The target is a ComEA family DNA-binding protein from Mycobacteriales, or possibly one domain of it.

Target sequence: MRPRSVGCCRRTERRPTAGALGEAAAPGRVSLNSATEADLDALPGVGPVTAAAIVAWREENGPFASVEQLAEVTGIGPARLQKLTDLVVP

Starting nanobody, numbered sequentially along the chain like the target: QVQLVESGGGLVQPGGSLRLSCVASGFTDSSYIDNWFRQAPGKEREFVAGVESNSGDTYYADSVKGRFTVSRDDAKNTVYLQMNSLKPEDTGVYYCKRVNTVTLSELWGQGTQVTVSS

Predicted structure:
Amino acid sequence: MRPRSVGCCRRTERRPTAGALGEAAAPGRVSLNSATEADLDALPGVGPVTAAAIVAWREENGPFASVEQLAEVTGIGPARLQKLTDLVVP
Amino acid sequence: QVQLVESGGGLVQPGGSLRLSCVASGFTDSSYIDNWFRQAPGKEREFVAGVESNSGDTYYADSVKGRFTVSRDDAKNTVYLQMNSLKPEDTGVYYCKRVNTVTLSELWGQGTQVTVSS
Repeated sequence: MRPRSVGCCRRTERRPTAGALGEAAAPGRVSLNSATEADLDALPGVGPVTAAAIVAWREENGPFASVEQLAEVTGIGPARLQKLTDLVVP
Repeated sequence: QVQLVESGGGLVQPGGSLRLSCVASGFTDSSYIDNWFRQAPGKEREFVAGVESNSGDTYYADSVKGRFTVSRDDAKNTVYLQMNSLKPEDTGVYYCKRVNTVTLSELWGQGTQVTVSS
């Protein structure tokens, strides 16, 4: 079991907030399965409506198993998905 | 061949606890997510909790955070759901589902009934 309660460990230099951020799988990438609507809204080409759709998808279907499942989210087509692939992880 | 079998459901009073098990057999997958879903009579099935095989990362529906814990025993190929502080609204059939993270294939178990009632 790996609780996310230890997300604050590496935040002395880059961010003042310790919050819910856990260990990221890769630097600079957003986790689809733990990101808030605000975190997702900050992605290029993802606005409030699309960010809400991503959160709704995982509430209904459970965690994303692959970045490719973003194509199932309303508002994310193949071109948008290709742009996001380097910016997100499940 | 391949299957998921849930167990551990039952009748419990509000505030009580139950531990569900889901035994996976016949799988050769190296990367997957094991999930618990539940369905109350007359309602749609909803996500409860999940655990990713490689990272061990866990995920919870807001309605169960802090009360339920999902975990996995790799040696037994079993995923557990520890349910504490149970409420009547937790009543339903609990299903486990495995999703292969490479192929995106999924398999469901048969379900186990949980009833929370005075």

Every structure and binding outcome described here is predicted by computation rather than measured.

The first mutant carries Leu104→Ile in the nanobody's CDR3, where the leucine rests against target Ala65, Ser66 and Gln69. Relative to the parent (the best design so far, here the starting sequence), it is predicted to bind about equally well. The binding pose shifts, but isoleucine reaches the same three residues. The two side chains are branched hydrocarbons of equal size, which may explain why either serves. Leu104 is retained.

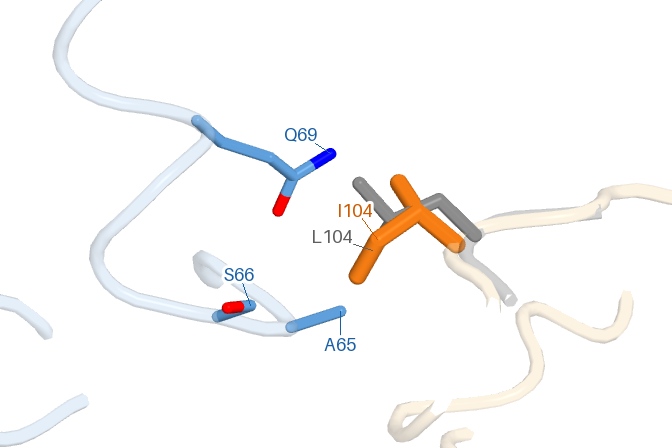
Leu104→Ile beside target Ala65, Ser66 and Gln69, with the old side chain in gray, the new one in orange and target residues in blue. The close-ups each come from a single predicted structure, whose polar contacts are dashed; some don't hold up in repeat predictions, and the text doesn't count them.

Lys97→Leu changes a CDR3 residue that only grazes target Asn61. Of mutant and parent, the mutant is predicted to be much the weaker binder, and it cannot be placed on the target with confidence. So slight a contact hardly accounts for the loss. Lysine's length or charged tip may help to organize the nanobody's binding surface in a way that leucine cannot.

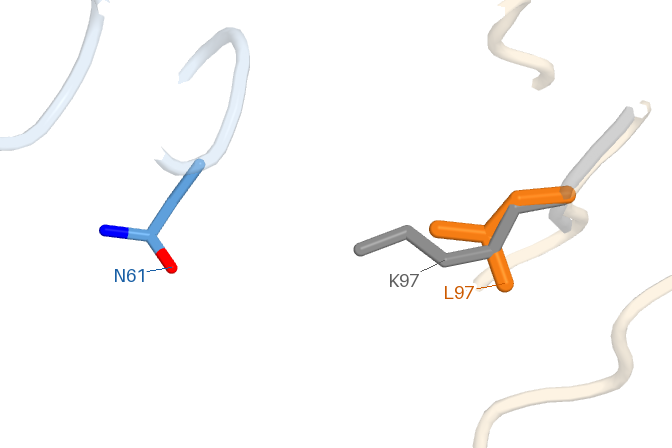
Lys97→Leu near target Asn61, with the mutant superimposed on the parent's pose.

Glu52→Asp shortens a CDR2 side chain that has no stable contact with the target. The mutant's predicted affinity rises above the parent's. Aspartate makes no stable contact either, although the pose shifts. Since the charge is unchanged, the loss of one methylene group may let the loop or the whole nanobody settle differently, but the contacts do not explain the gain. This mutant becomes the parent.

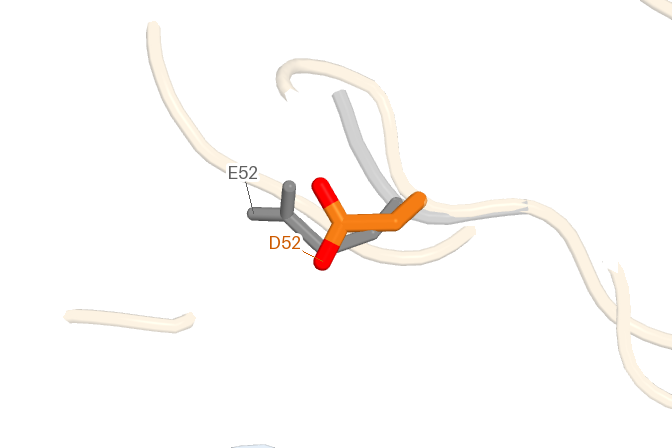
Glu52→Asp, with no target residue near enough to be shown.

Thr101→Arg puts a long, positively charged side chain in CDR3, where the threonine lies against target Ala65. Relative to the parent, the mutant is expected to bind about as well. Arginine keeps that packing and adds a hydrogen bond to the Ala65 backbone, while nanobody Leu104 loses touch with the same alanine. Gain and loss may cancel, so an added hydrogen bond need not mean a better interface. Thr101 stays.

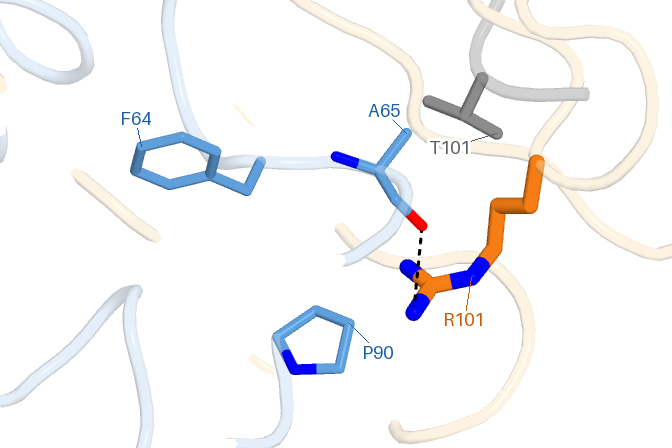
Thr101→Arg with target Phe64, Ala65 and Pro90.

Tyr59→His alters a CDR2 residue that packs against Asn33 and Pro63, both in loops of the target. The mutant is predicted to bind far more weakly than the parent. Yet histidine touches both residues and forms a hydrogen bond to the Asn33 backbone. Elsewhere, nanobody Phe47 gains contact with target Glu59, and nanobody Lys97 hydrogen-bonds to the backbone of target Asn61. These additions give no hint of the loss. Aromatic rings often stack well on proline, and the smaller, more polar histidine ring may cover Pro63 less effectively than tyrosine does.

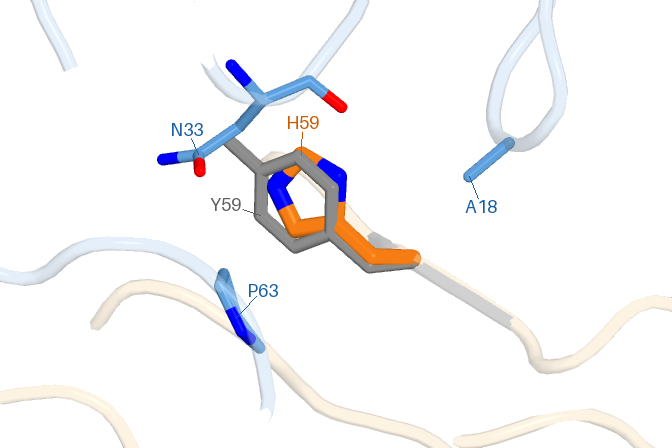
Tyr59→His with target Ala18, Asn33 and Pro63, the parent superimposed on the mutant's pose.

Tyr59→Thr replaces the same ring, which lies on target Asn33 and Pro63, with a short, branched alcohol. Predicted affinity sinks far below the parent's, and no reliable pose emerges. Threonine has a hydroxyl group but probably lacks the reach and flat surface needed to span the two target residues.

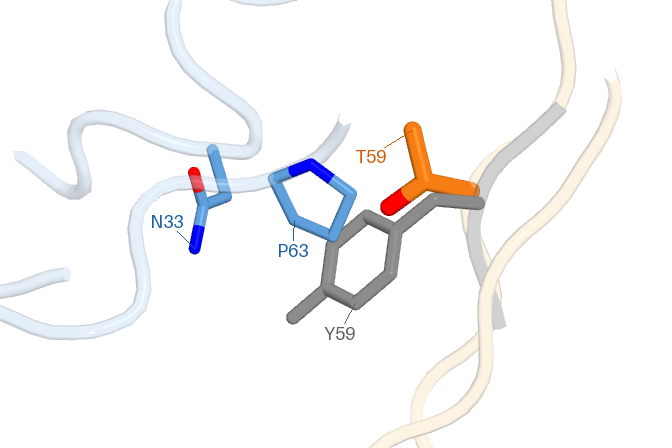
Tyr59→Thr near target Asn33 and Pro63, with the mutant superimposed on the parent's pose.

Tyr59→Ser puts a still smaller alcohol in place of the tyrosine facing target Asn33 and Pro63. Relative to the parent, this mutant is expected to bind much worse, and its position on the target is uncertain. Together with the threonine result, this suggests that a hydroxyl close to the backbone cannot stand in for the ring.

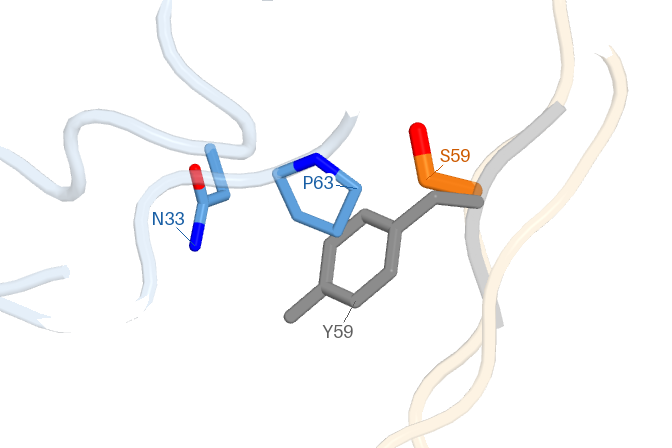
Tyr59→Ser near target Asn33 and Pro63, with the mutant superimposed on the parent's pose.

Thr101→Ser removes a methyl group from the CDR3 residue that meets target Ala65. Set against the parent, the mutant is the weaker binder in the prediction. Serine only brushes Ala65 and Ser66 of the target, and nanobody Val99 comes into contact with Ala65. The missing methyl probably supplied nonpolar surface against the alanine, which the valine does not fully replace.

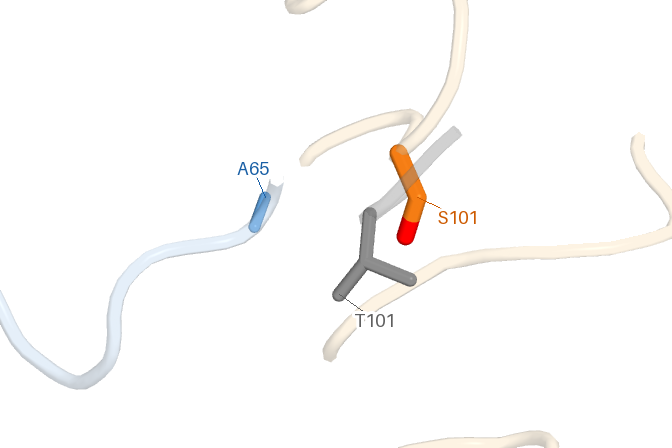
Thr101→Ser beside target Ala65.

Thr101→Ala trims the same neighbor of target Ala65 to a single methyl group. The mutant's computed affinity falls below the parent's. Alanine still packs against Ala65, and nanobody Val99 again joins in, so merely touching this residue is not enough. With threonine and arginine level and both smaller residues behind, position 101 appears to need some bulk. The parent still differs from the start only by Glu52→Asp.

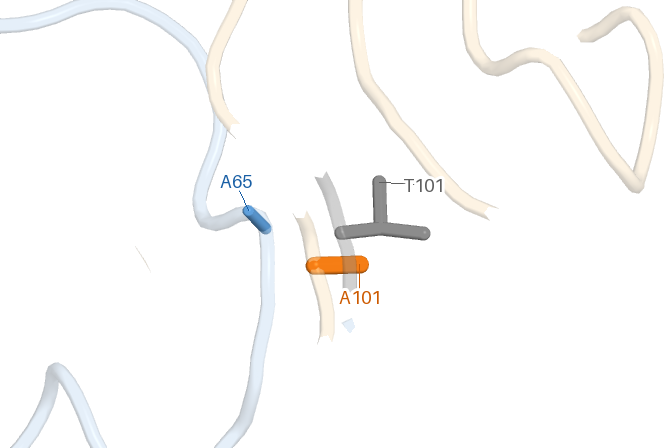
Thr101→Ala beside target Ala65.

Asp34→Leu exchanges a charged side chain for a hydrophobic one in CDR1, at a position with no lasting target contact. Relative to the parent, the mutant is predicted to bind better. Leucine also stays clear of the target, but the interface changes around it. Nanobody Phe47 gains contact with target Asn61 and nanobody Val99 with target Ala65, while nanobody Ile33 leaves target Pro63. In addition, nanobody Asp62 no longer lies close to target Glu59, which separates two negative charges. The effect thus seems indirect: leucine may alter packing within the nanobody and so adjust how it meets the target. This mutant, carrying Asp52 and Leu34, becomes the parent.

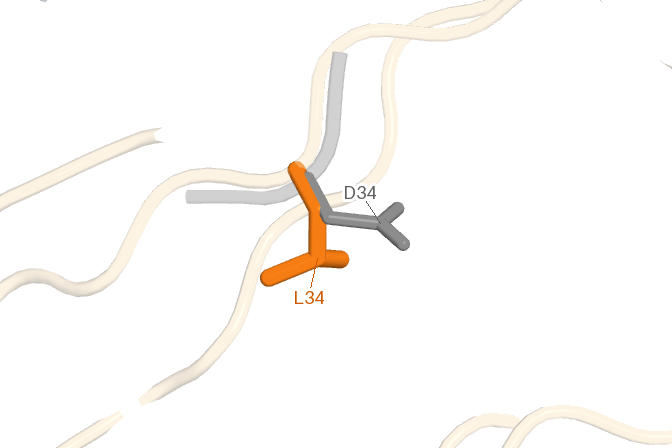
Asp34→Leu, with the parent superimposed on the mutant's pose and no target residue near enough to be shown.

Ser105→Ala removes a hydroxyl from a CDR3 residue that makes no consistent contact with the target. Mutant and parent are predicted to bind about the same. Alanine makes no such contact either, and the hydroxyl apparently contributes little. Ser105 is kept.

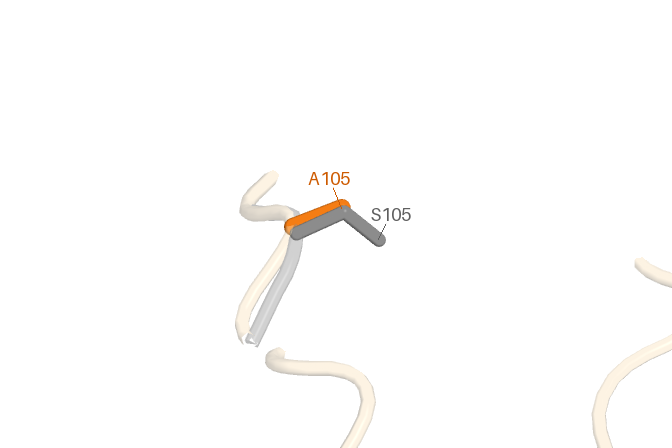
Ser105→Ala, with no target residue near enough to be shown.

Tyr59→Trp enlarges the aromatic side chain that lies on target Asn33 and Pro63. The mutant's expected affinity drops far below the parent's, and the complex cannot be modelled with confidence. Aromatic character alone is therefore unlikely to be what this site needs. Histidine may be too small and tryptophan too wide for a space that suits tyrosine.

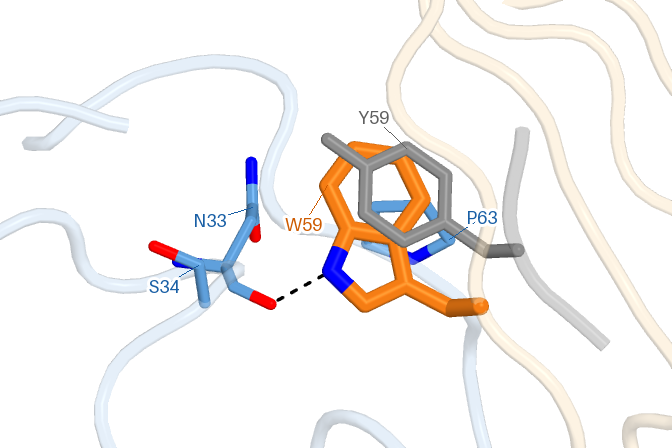
Tyr59→Trp with target Asn33, Ser34 and Pro63.

Leu104→Met straightens a branched CDR3 side chain that, in the current parent, touches target Ser66 and Gln69. Relative to that parent, the mutant is predicted to bind far worse. Methionine keeps both contacts and also reaches target Ala65, but nanobody Val99 loses its contact with that alanine. Nanobody Ile33 returns to target Pro63, and nanobody Asp62 again approaches the like-charged target Glu59. The longer, more flexible side chain may displace the valine and undo much of the arrangement that came with Leu34. Isoleucine's result, although obtained in an earlier parent, also fits a preference for a compact, branched residue here.

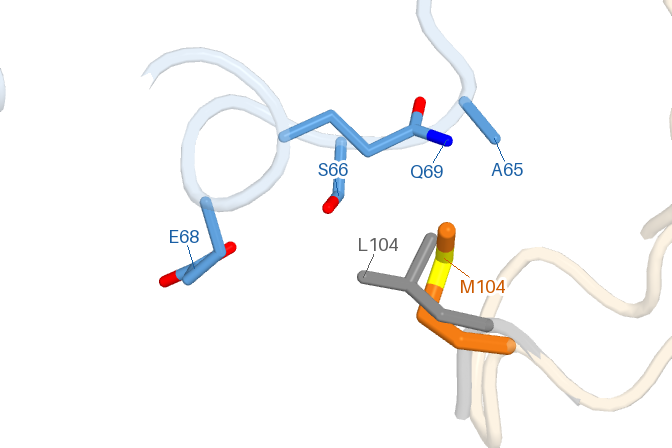
Leu104→Met with target Ala65, Ser66, Glu68 and Gln69.

Tyr59→Pro replaces the ring resting on target Asn33 and Pro63 with one that closes onto the nanobody's own backbone. The prediction makes this mutant much weaker than the parent and yields no dependable pose. Proline cannot reach as tyrosine does, and because it lacks a backbone NH it may also disturb the local fold.

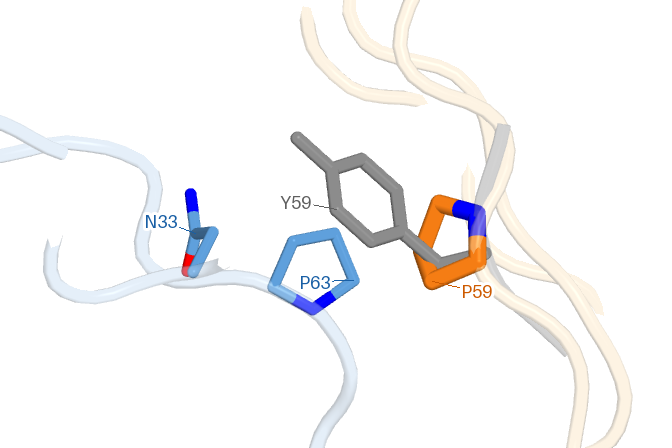
Tyr59→Pro near target Asn33 and Pro63, with the mutant superimposed on the parent's pose.

Tyr59→Thr is now made in the parent containing Leu34, where the tyrosine still contacts target Asn33 and Pro63. Predicted affinity again falls far below the parent's, with no well-defined pose. The improvement elsewhere does not seem to lessen the need for this ring.

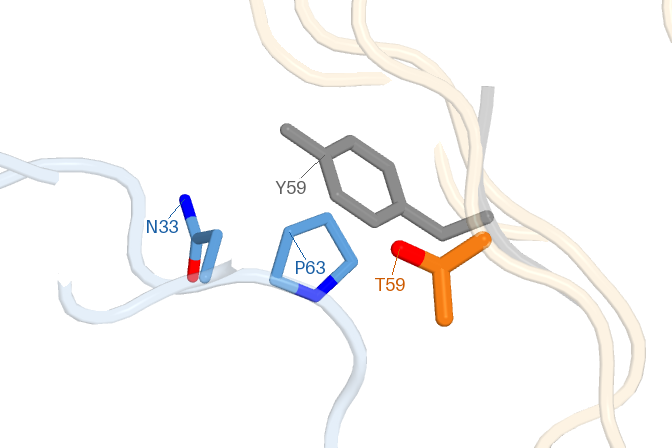
Tyr59→Thr in the Leu34 background near target Asn33 and Pro63, with the mutant superimposed on the parent's pose.

Asn35→Phe introduces a large ring in CDR1, where the asparagine lightly touches target Asn61, Gly62 and Pro63. Compared with the parent, the mutant is expected to bind much worse. Phenylalanine does pack against Gly62 and Pro63, but nanobody Ile33 regains contact with Pro63 and nanobody Asp62 moves close to target Glu59, as both did with Leu104→Met. The ring may be too bulky for this spot, changing how the nanobody sits and bringing the two acidic side chains together. Asn35 is retained.

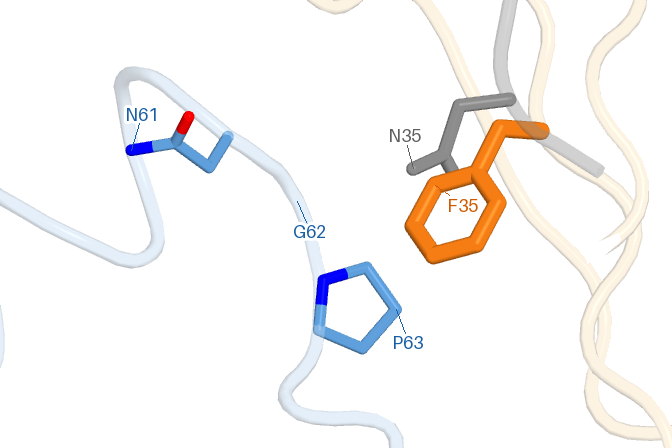
Asn35→Phe with target Asn61, Gly62 and Pro63.

The best design overall carries Asp34→Leu and Glu52→Asp. It is predicted to bind far better than the starting nanobody, and its modelled interface is of moderate confidence.

Its sequence is: QVQLVESGGGLVQPGGSLRLSCVASGFTDSSYILNWFRQAPGKEREFVAGVDSNSGDTYYADSVKGRFTVSRDDAKNTVYLQMNSLKPEDTGVYYCKRVNTVTLSELWGQGTQVTVSS

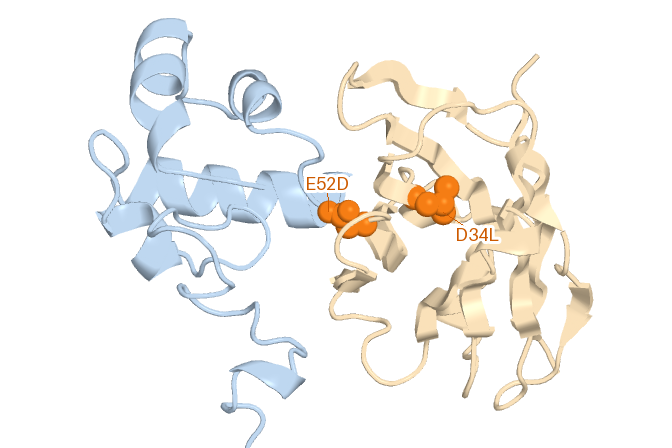
The final complex, with the target in pale blue, the nanobody in pale orange and the side chains that differ from the start as orange spheres.

The predictions favor a binder that packs closely along the target's Gly62–Ser66 loop, together with Asn33 and the flanking helical residues Asn61 and Gln69. On the nanobody, position 59 calls for tyrosine against target Asn33 and Pro63, since every replacement tried, smaller or larger, fares far worse. The framework residues Phe37 and Phe47 both meet target Asn61, and Phe47 also covers Gly62 and Pro63, although neither phenylalanine was varied. Nanobody Ile33, Val99 and Thr101 gather around target Ala65, with position 101 favoring threonine or arginine over serine or alanine. Position 104 suits a branched hydrophobic residue against target Ser66 and Gln69.

Away from direct contact, the predictions favor leucine over aspartate at nanobody position 34 and aspartate over glutamate at 52, and they accept serine or alanine at 105. They disfavor methionine at 104, phenylalanine in place of Asn35 and leucine in place of Lys97. They also suggest keeping nanobody Asp62 away from target Glu59. Extra contacts and hydrogen bonds do not by themselves improve predicted binding to this target, which seems to depend more on side chains of the right size and shape, held in place by their neighbors.